Designing a minibinder against a Pigmentibacter polyketide cyclase

The target was a polyketide cyclase from Pigmentibacter.

Target sequence: MAKKTRGRCIIVNIVTIGGVMWRYKYEKTYENIEKKTIWELWSDIENWKKWNPGIKDSKLNGSFSEGSTFTLITLEGREVNLKLIEVVKEHKFVDCTQLPGAKMYGIHEIIPEKNGVRLVTIIKIEGILTFLWKRIIGNKIVQKIPQQTENLVELAKKT

Starting binder sequence: DEAIREYAREIAEEVREELDEDGVPYKVYKVRNDDGRWFAIVAKGFVVFLNENTGAIKIYPKDGDDLDEEEIEELLENKGFEFEEEEE

Folding the sequences together gives this model.
């Protein structure tokens, strides 16, 4: 009997131009994946390069909890300093970084599904230079998010 | 080429319009380095460089809140830029 339970992809691109704000959302449902496994990979910041090819290195300062900071080194050698501003175990975390003229947020959610999870990634940029940062970083990030999510899930299946 | 120069000008105008709408003081300069000619838009907290030859955009933080000409000159020189004569 052919399986009904292939992963379904629901891609929602929401671009809101409300004054000085830009927002992108990607979500996809994956079957036979547990929220705990995804959470363990997300909270293990120092191993993000295993599924996020844009990261050369990463370091968490302290625990994976609200208020902690972490640093990413991109493949281009750029150092990005981020703060965890919200952490809800096995459900959601939000990171925030200060850019010249803007703030950028990464919002990451795990939504339980009947036989798996729905993974949600939201990128938000707000500030007076939002439209510039959208062009410089935002467009690059949104192109990479689907593959990053697939890599994450592939790694989760091997764990 | 002319399309890239026009694109850079368009982005510079968008930046200036946003700053004007929010009442944020700024100064605009024409500068150059080894990568060509650039618009430099200097405001409180940041500087935006727009390359007229390539369309590249660079944004840096700026220390200090004022738009003192001497400090701006020092900032641009530290980034490897020289002022171009002419043009607002």
């Amino acid at each position: 009997m052919a399986k009904k339970t292939r992963g379904r992809c629901i891609i929602v691109n929401i671009v809101t131009i409300g004054g000085v704000m830009w927002r992108y959302k990607y979500e996809k449902t994956y079957e036979n994946i547990e929220k705990k496994t995804i959470w363990e990979l997300w909270s293990d910041i120092e191993n993000w390069k295993k599924w996020n090819p844009g990261i050369k290195d990463s370091k968490l300062n302290g625990s994976f909890s609200e208020g902690s900071t972490f640093t990413l080194i991109t493949l281009e050698g750029r150092e990005v300093n981020l703060k965890l501003i919200e952490v809800v175990k096995e459900h959601k975390f939000v990171d925030c970084t200060q850019l010249p003229g803007a703030k950028m947020y990464g919002i990451h959610e795990i939504i339980p599904e009947k036989n798996g999870v729905r993974l949600v990634t939201i990128i938000k940029i707000e500030g007076i230079l939002t439209f510039l940062w959208k062009r410089i970083i935002g467009n690059k990030i949104v192109q990479k998010i689907p593959q990053q999510t697939e890599n994450l899930v592939e790694l989760a299946k091997k764990t | 080429d002319e399309a890239i120069r026009e694109y850079a000008r368009e982005i510079a105008e968008e930046v200036r319009e946003e700053l004007d709408e929010d009442g944020v003081p700024y100064k605009v300069y024409k500068v150059r380095n080894d990568d060509g000619r650039w618009f430099a838009i200097v405001a409180k907290g940041f500087v935006v460089f727009l390359n007229e030859n390539t369309g590249a955009i660079k944004i840096y933080p700026k220390d200090g809140d004022d738009l003192d000409e001497e400090e701006i000159e020092e900032l641009l020189e530290n980034k490897g830029f020289e002022f171009e004569e002419e043009e607002e």

All structures described here were computed, as was every gain, loss or tie in affinity; nothing was measured.

1. D22N gave a higher predicted affinity than the starting design. Binder position 22 lies in the first helix, and both the aspartate and the asparagine rested against the target's I128, a loop residue. The two side chains are nearly the same size, so the main difference was the loss of a negative charge. A neutral amide is plausibly easier to accommodate beside a hydrophobic side chain, although the unchanged contact could not confirm this. The variant became the baseline.

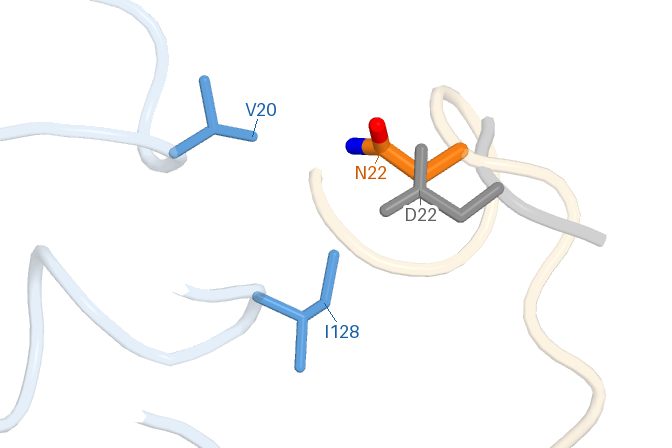
D22N near the target's V20 and I128, with the old side chain in gray, the new one in orange and target residues in blue. These views use one predicted model apiece and draw its polar contacts as dashes; the discussion ignores those that don't recur across predictions.

2. E18Y lowered the predicted affinity. In the baseline, this first-helix glutamate lay against the target's G19, I128 and F131, whereas the tyrosine kept only F131. A bulky, rigid ring may have suited this spot less well than a slender, flexible chain, but the lost contacts were not necessarily the cause. The mutation was dropped.

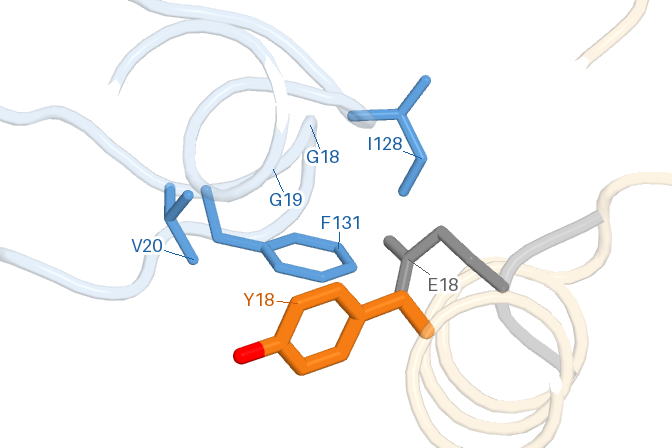
E18Y with the target's G18, G19, V20, I128 and F131.

3. With E14D/E18M/F46N, predicted affinity was much lower. The variant could not be placed on the target with confidence, so only the old contacts offered clues. In the binder's first helix, E14 had touched the target's F131 and formed a salt bridge with its R135, while E18 had met the target's G19, I128 and F131. Binder F46, on the third strand, had covered the target's P100, G101, I128 and L129. A small polar asparagine seems a poor substitute on that nonpolar surface, and aspartate has less reach than glutamate, but no single mutation could be blamed. The baseline stayed as it was.

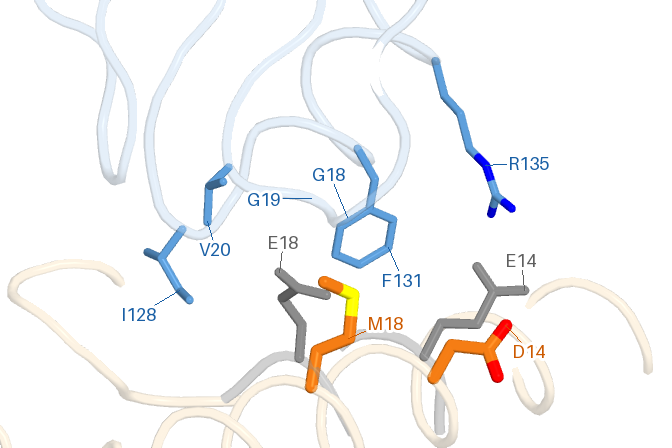
E18M and E14D laid onto the earlier design's pose, near target residues including G19, I128, F131 and R135.

4. E18Y/I57L/I59M also came out far lower in predicted affinity, and gave no reliable bound model. Both isoleucines belonged to the binder's fourth strand, where I57 had contacted the target's L132 and I136, and I59 had nestled among the target's P100, L129, L132, W133 and I136. Leucine and methionine are hydrophobic too, but lack the beta branching that suits a strand, so shape may have mattered. E18Y had already been unfavorable alone, which left the role of each strand mutation uncertain. None was kept.

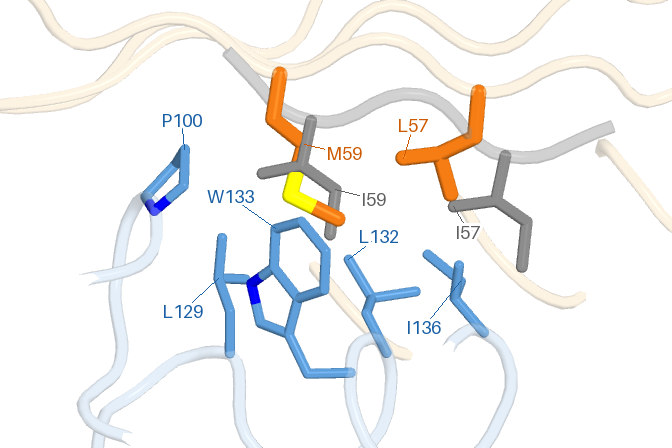
I59M and I57L with the target's P100, L129, L132, W133 and I136.

5. A12K/E14R left the predicted affinity about the same. Both positions are in the binder's first helix, and position 12 had no consistent target contact before or after. The arginine at 14 still leaned on the target's F131, but the salt bridge to target R135 was gone. Meanwhile, binder Y7 settled against R135 and hydrogen-bonded to it, and binder E18 lost touch with the target's I128. These gains and losses may have canceled, and the baseline was retained.

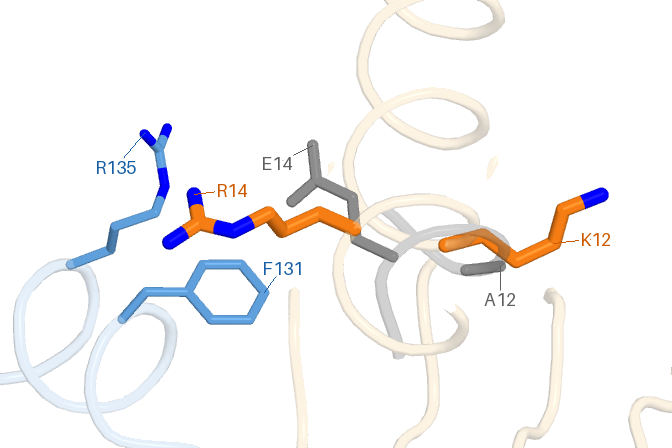
E14R and A12K with the target's F131 and R135.

6. Predicted affinity fell with E18L. Where the binder's glutamate had reached the target's G19, I128 and F131, the leucine only grazed I128. Leucine would seem a natural partner for such nonpolar neighbors, but in this background it apparently did not sit close enough to benefit from them. The baseline kept its glutamate.

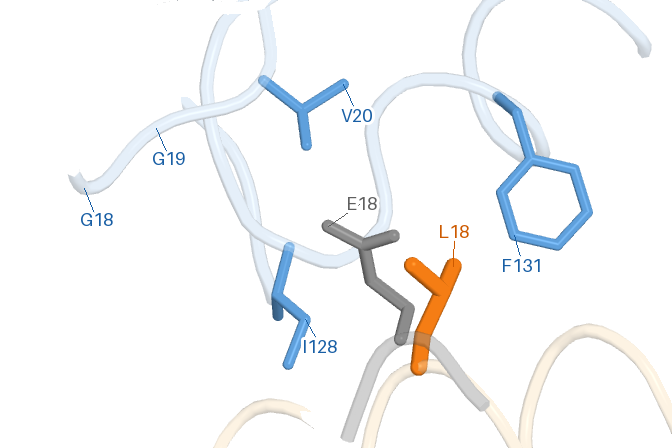
E18L beside the target's G18, G19, V20, I128 and F131.

7. Y7A/F46Y made the predicted affinity much lower, and the modelled complex was too uncertain to read new contacts from. Binder Y7, in the first helix, had only brushed the target's R135, while binder F46 had been seated against the target's P100, G101, I128 and L129. Tyrosine adds a hydroxyl that may be hard to fit or satisfy there. Removing the large ring at position 7 could also have affected the binder itself, and the trial did not separate these possibilities. Both mutations were discarded.

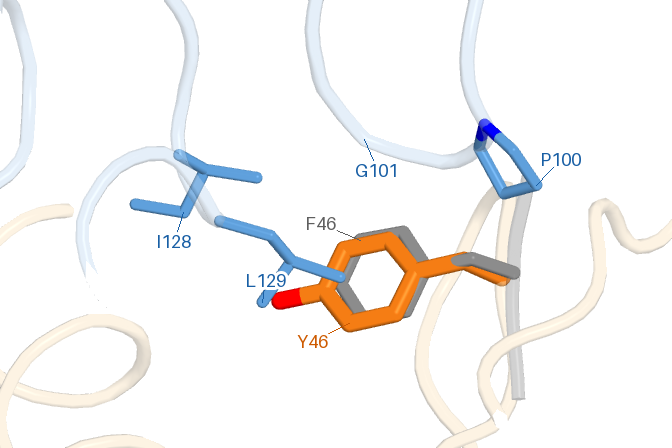
F46Y superimposed on the earlier design's pose, with the target's P100, G101, I128 and L129.

8. For L19R/Y60M, predicted affinity was far below the baseline's. Binder L19, in the first helix, had made a hydrophobic contact with the target's I128, and binder Y60, on the fourth strand, had skimmed the target's P100. No dependable placement emerged for the variant. Putting a long, charged arginine into a nonpolar contact is a plausible cause, though the loss of the tyrosine may have contributed. Neither mutation went forward.

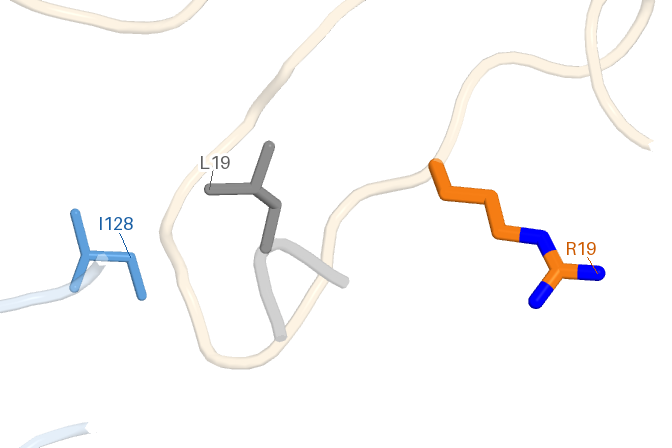
L19R laid onto the earlier design's pose, next to the target's I128.

9. E18Q made no appreciable difference to predicted affinity. The binder's glutamine stayed on the target's F131 and gave up G19 and I128, just as the tyrosine had in trial 2. Since the same contact pattern accompanied different outcomes, those lost contacts did not explain the tyrosine's result. Glutamine may have been tolerated because it closely matches glutamate in size and flexibility. The baseline was unchanged.

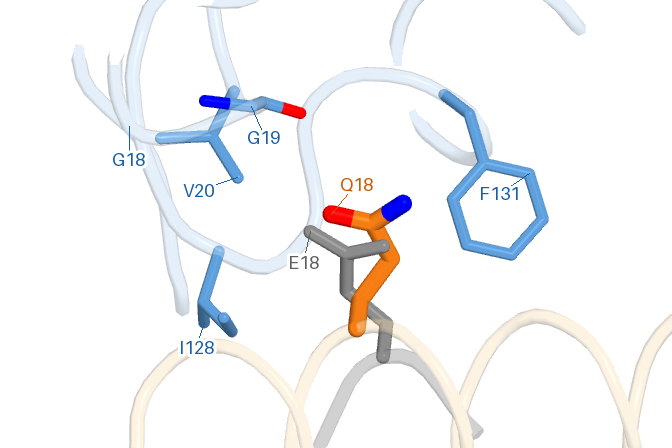
E18Q among the target's G18, G19, V20, I128 and F131.

10. P61L on its own sent the predicted affinity much lower. The proline, on the binder's fourth strand, had rested against the target's P100, and the leucine variant had no trustworthy bound arrangement. Proline is compact and restricts the backbone, so a larger, more flexible residue could have crowded the target loop or altered the local shape of the binder. Staying hydrophobic was evidently not enough here, and P61 was retained.

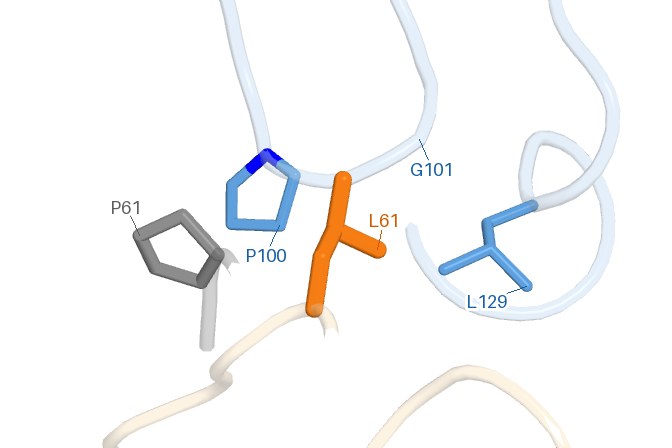
P61L with the target's P100, G101 and L129.

11. After I59V, predicted affinity was essentially level with the baseline. The shorter side chain on the binder's fourth strand still touched the target's P100 and W133, but no longer reached L129, L132 or I136. Valine preserves isoleucine's beta branching and nonpolar character, which may have been sufficient despite the reduced coverage. With no gain, it was not adopted.

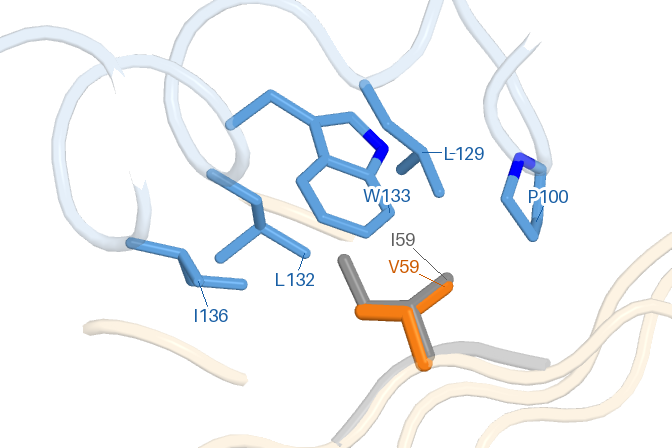
I59V with the target's P100, L129, L132, W133 and I136.

12. E14M/F46M produced a much lower predicted affinity and no credible model of the complex. Methionine at binder position 14 could not form the glutamate's salt bridge with the target's R135, although trial 5 had shown that this bridge could be lost without a net penalty. At binder position 46, a flexible chain replaced the flat ring that had lain over the target's P100, G101, I128 and L129. Suspicion therefore leaned toward F46M, but it had not been tested alone. The baseline stood.

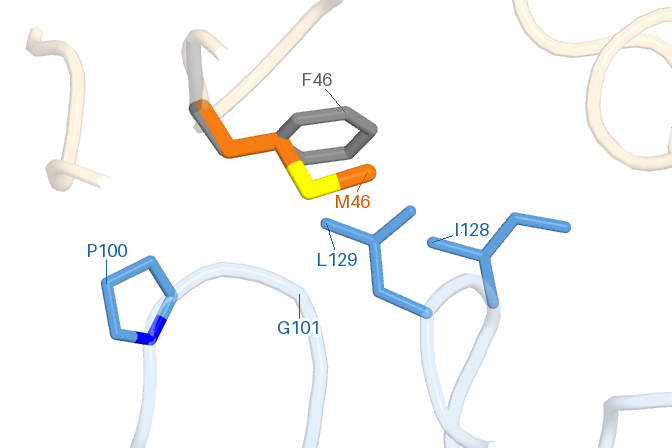
F46M superimposed on the earlier design's pose, near the target's P100, G101, I128 and L129.

13. Y7E/E14R/V15T raised the predicted affinity. All three mutations lie in the binder's first helix. The new E7 formed a salt bridge with the target's R135, which the tyrosine had hardly reached, while R14 gave up the bridge from position 14 and stayed against the target's F131. Binder T15 made only glancing contact with the target's L129, F131 and L132, where valine had sat firmly on F131 and L132. Binder E18 also lost the target's I128, and binder V48 lost the target's L129. The gain thus came despite lighter hydrophobic contact. Position 7 may be a better place from which to pair with R135, but the credit belonged to the set, which became the baseline.

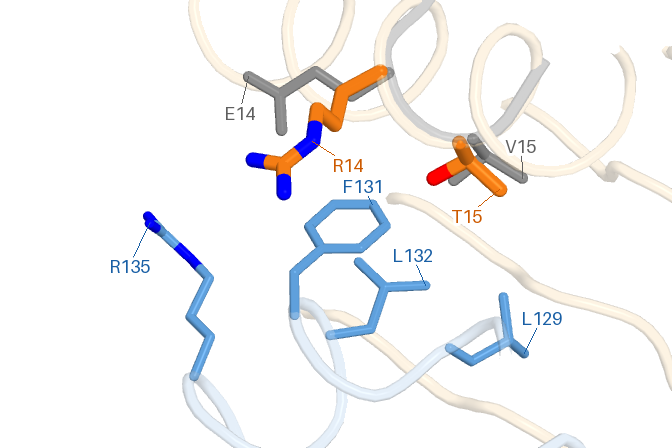
V15T and E14R with the target's L129, F131, L132 and R135.

14. With I11D/E18L, predicted affinity was higher than in that new baseline. In the binder's first helix, I11 had simply rested against the target's R135. The aspartate formed a salt bridge with it, joining binder E7, and also touched the target's F131. Binder L18 reached the target's I128 and F131, where the glutamate had been touching only F131. Elsewhere, binder V48 regained the target's L129 and binder F46 lost the target's I128. E18L had been unfavorable in trial 6, so either the altered helix let the leucine sit better or I11D outweighed its cost. Both mutations were carried forward.

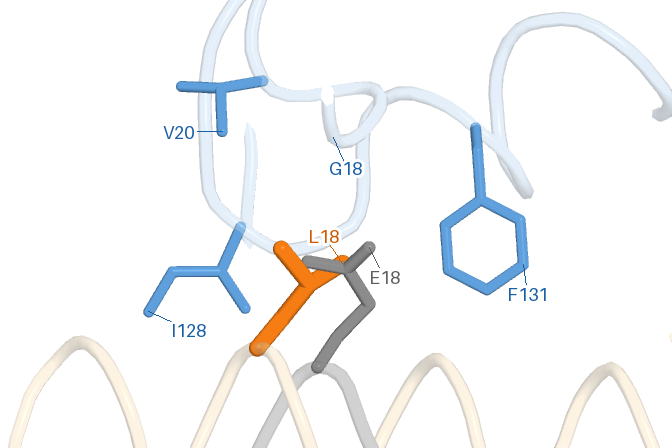
E18L with the target's G18, V20, I128 and F131.

15. D35E/K79H brought no real change in predicted affinity. Binder position 35 is in a loop and position 79 is in the second helix, and neither engaged the target consistently with either side chain. The contact between binder V48 and the target's L132 disappeared without an evident cost. The mutations were not kept.

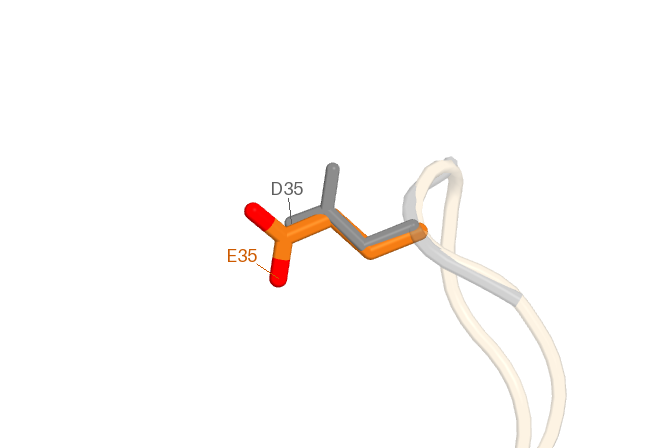
D35E, with no target residue close enough to be drawn.

16. Predicted affinity held about steady with E77R. This mutation reversed a charge in the binder's second helix, but neither the glutamate nor the arginine had a lasting contact with the target. The charge was probably too far from the interface to matter, and the baseline remained in place.

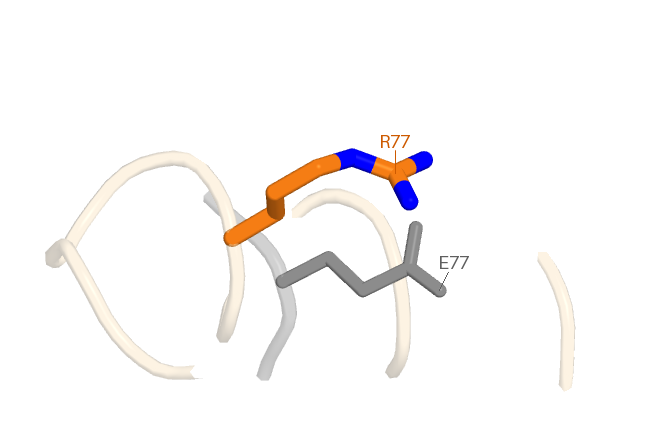
E77R, with no target residue near enough to appear.

17. T15Y/F46M led to a much lower predicted affinity. The tyrosine in the binder's first helix pressed against the target's I128, L129 and F131, a fuller contact than threonine had made. On the third strand, however, the methionine kept the target's G101 and L129 and lost P100. Other contacts went as well: binder N22 with target I128, binder V48 with target L132, and binder I59 with target I136. The large tyrosine may have wedged the surfaces apart, the missing phenyl ring may have loosened them, or both. The pair was rejected.

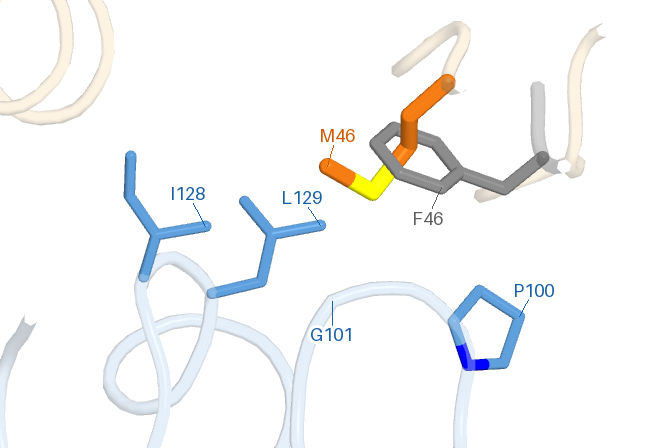
F46M with the target's P100, G101, I128 and L129.

18. A12K/K27R/F39Y was about equal to the baseline in predicted affinity. These positions lie in the binder's first helix, first strand and second strand, respectively, and none made a persistent target contact before or after mutation. That probably explained the lack of effect, and the set was not adopted.

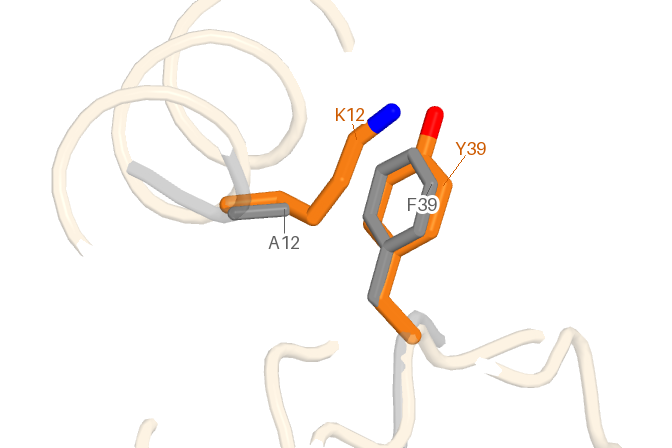
A12K and F39Y, with no target residue close enough to be shown.

The best design overall came from trial 14. It carried Y7E/I11D/E14R/V15T/E18L/D22N, its interface was modelled with confidence, and its predicted affinity was much higher than that of the starting design.

Final binder sequence: DEAIREEAREDAERTRELLDENGVPYKVYKVRNDDGRWFAIVAKGFVVFLNENTGAIKIYPKDGDDLDEEEIEELLENKGFEFEEEEE

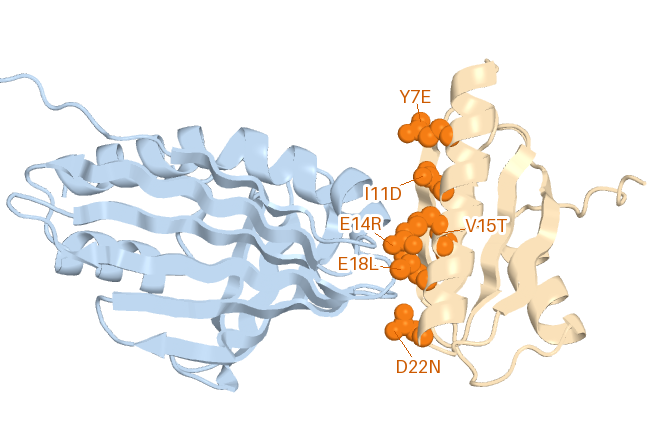
The whole final complex, with the target in pale blue, the binder in pale orange and the side chains that differ from the start as orange spheres.

For this target, the predictions favor a binder whose strands present a closely fitted hydrophobic face. In the final model, binder F46 covered the target's P100, G101 and L129, and binder P61 also met P100. Binder V48, L50, I57 and I59 together covered the target's L129, L132, W133 and I136. The safest choices are phenylalanine at 46, proline at 61 and aliphatic side chains at the others, with either isoleucine or valine at 59.

Along the binder's first helix, the predictions favor acidic residues at 7 and 11 to pair with the target's R135, and a neutral amide at 22 beside the target's I128. Arginine at 14 lay on the target's F131 and, in the final model, hydrogen-bonded to the backbone of the target's G18. That arginine, the small threonine at 15 and the leucine at 18, which spanned the target's I128 and F131, are supported only in combination with the other helix mutations.

The predictions argue against leucine at binder position 61, and against tyrosine or leucine at 18 without the accompanying helix changes. Every variant that replaced F46 fared much worse, though each also carried another mutation. A bulky residue at 15, a charge at 19 and the I57L/I59M pair deserve caution on similarly indirect evidence. Mutations away from the interface offered no predicted benefit.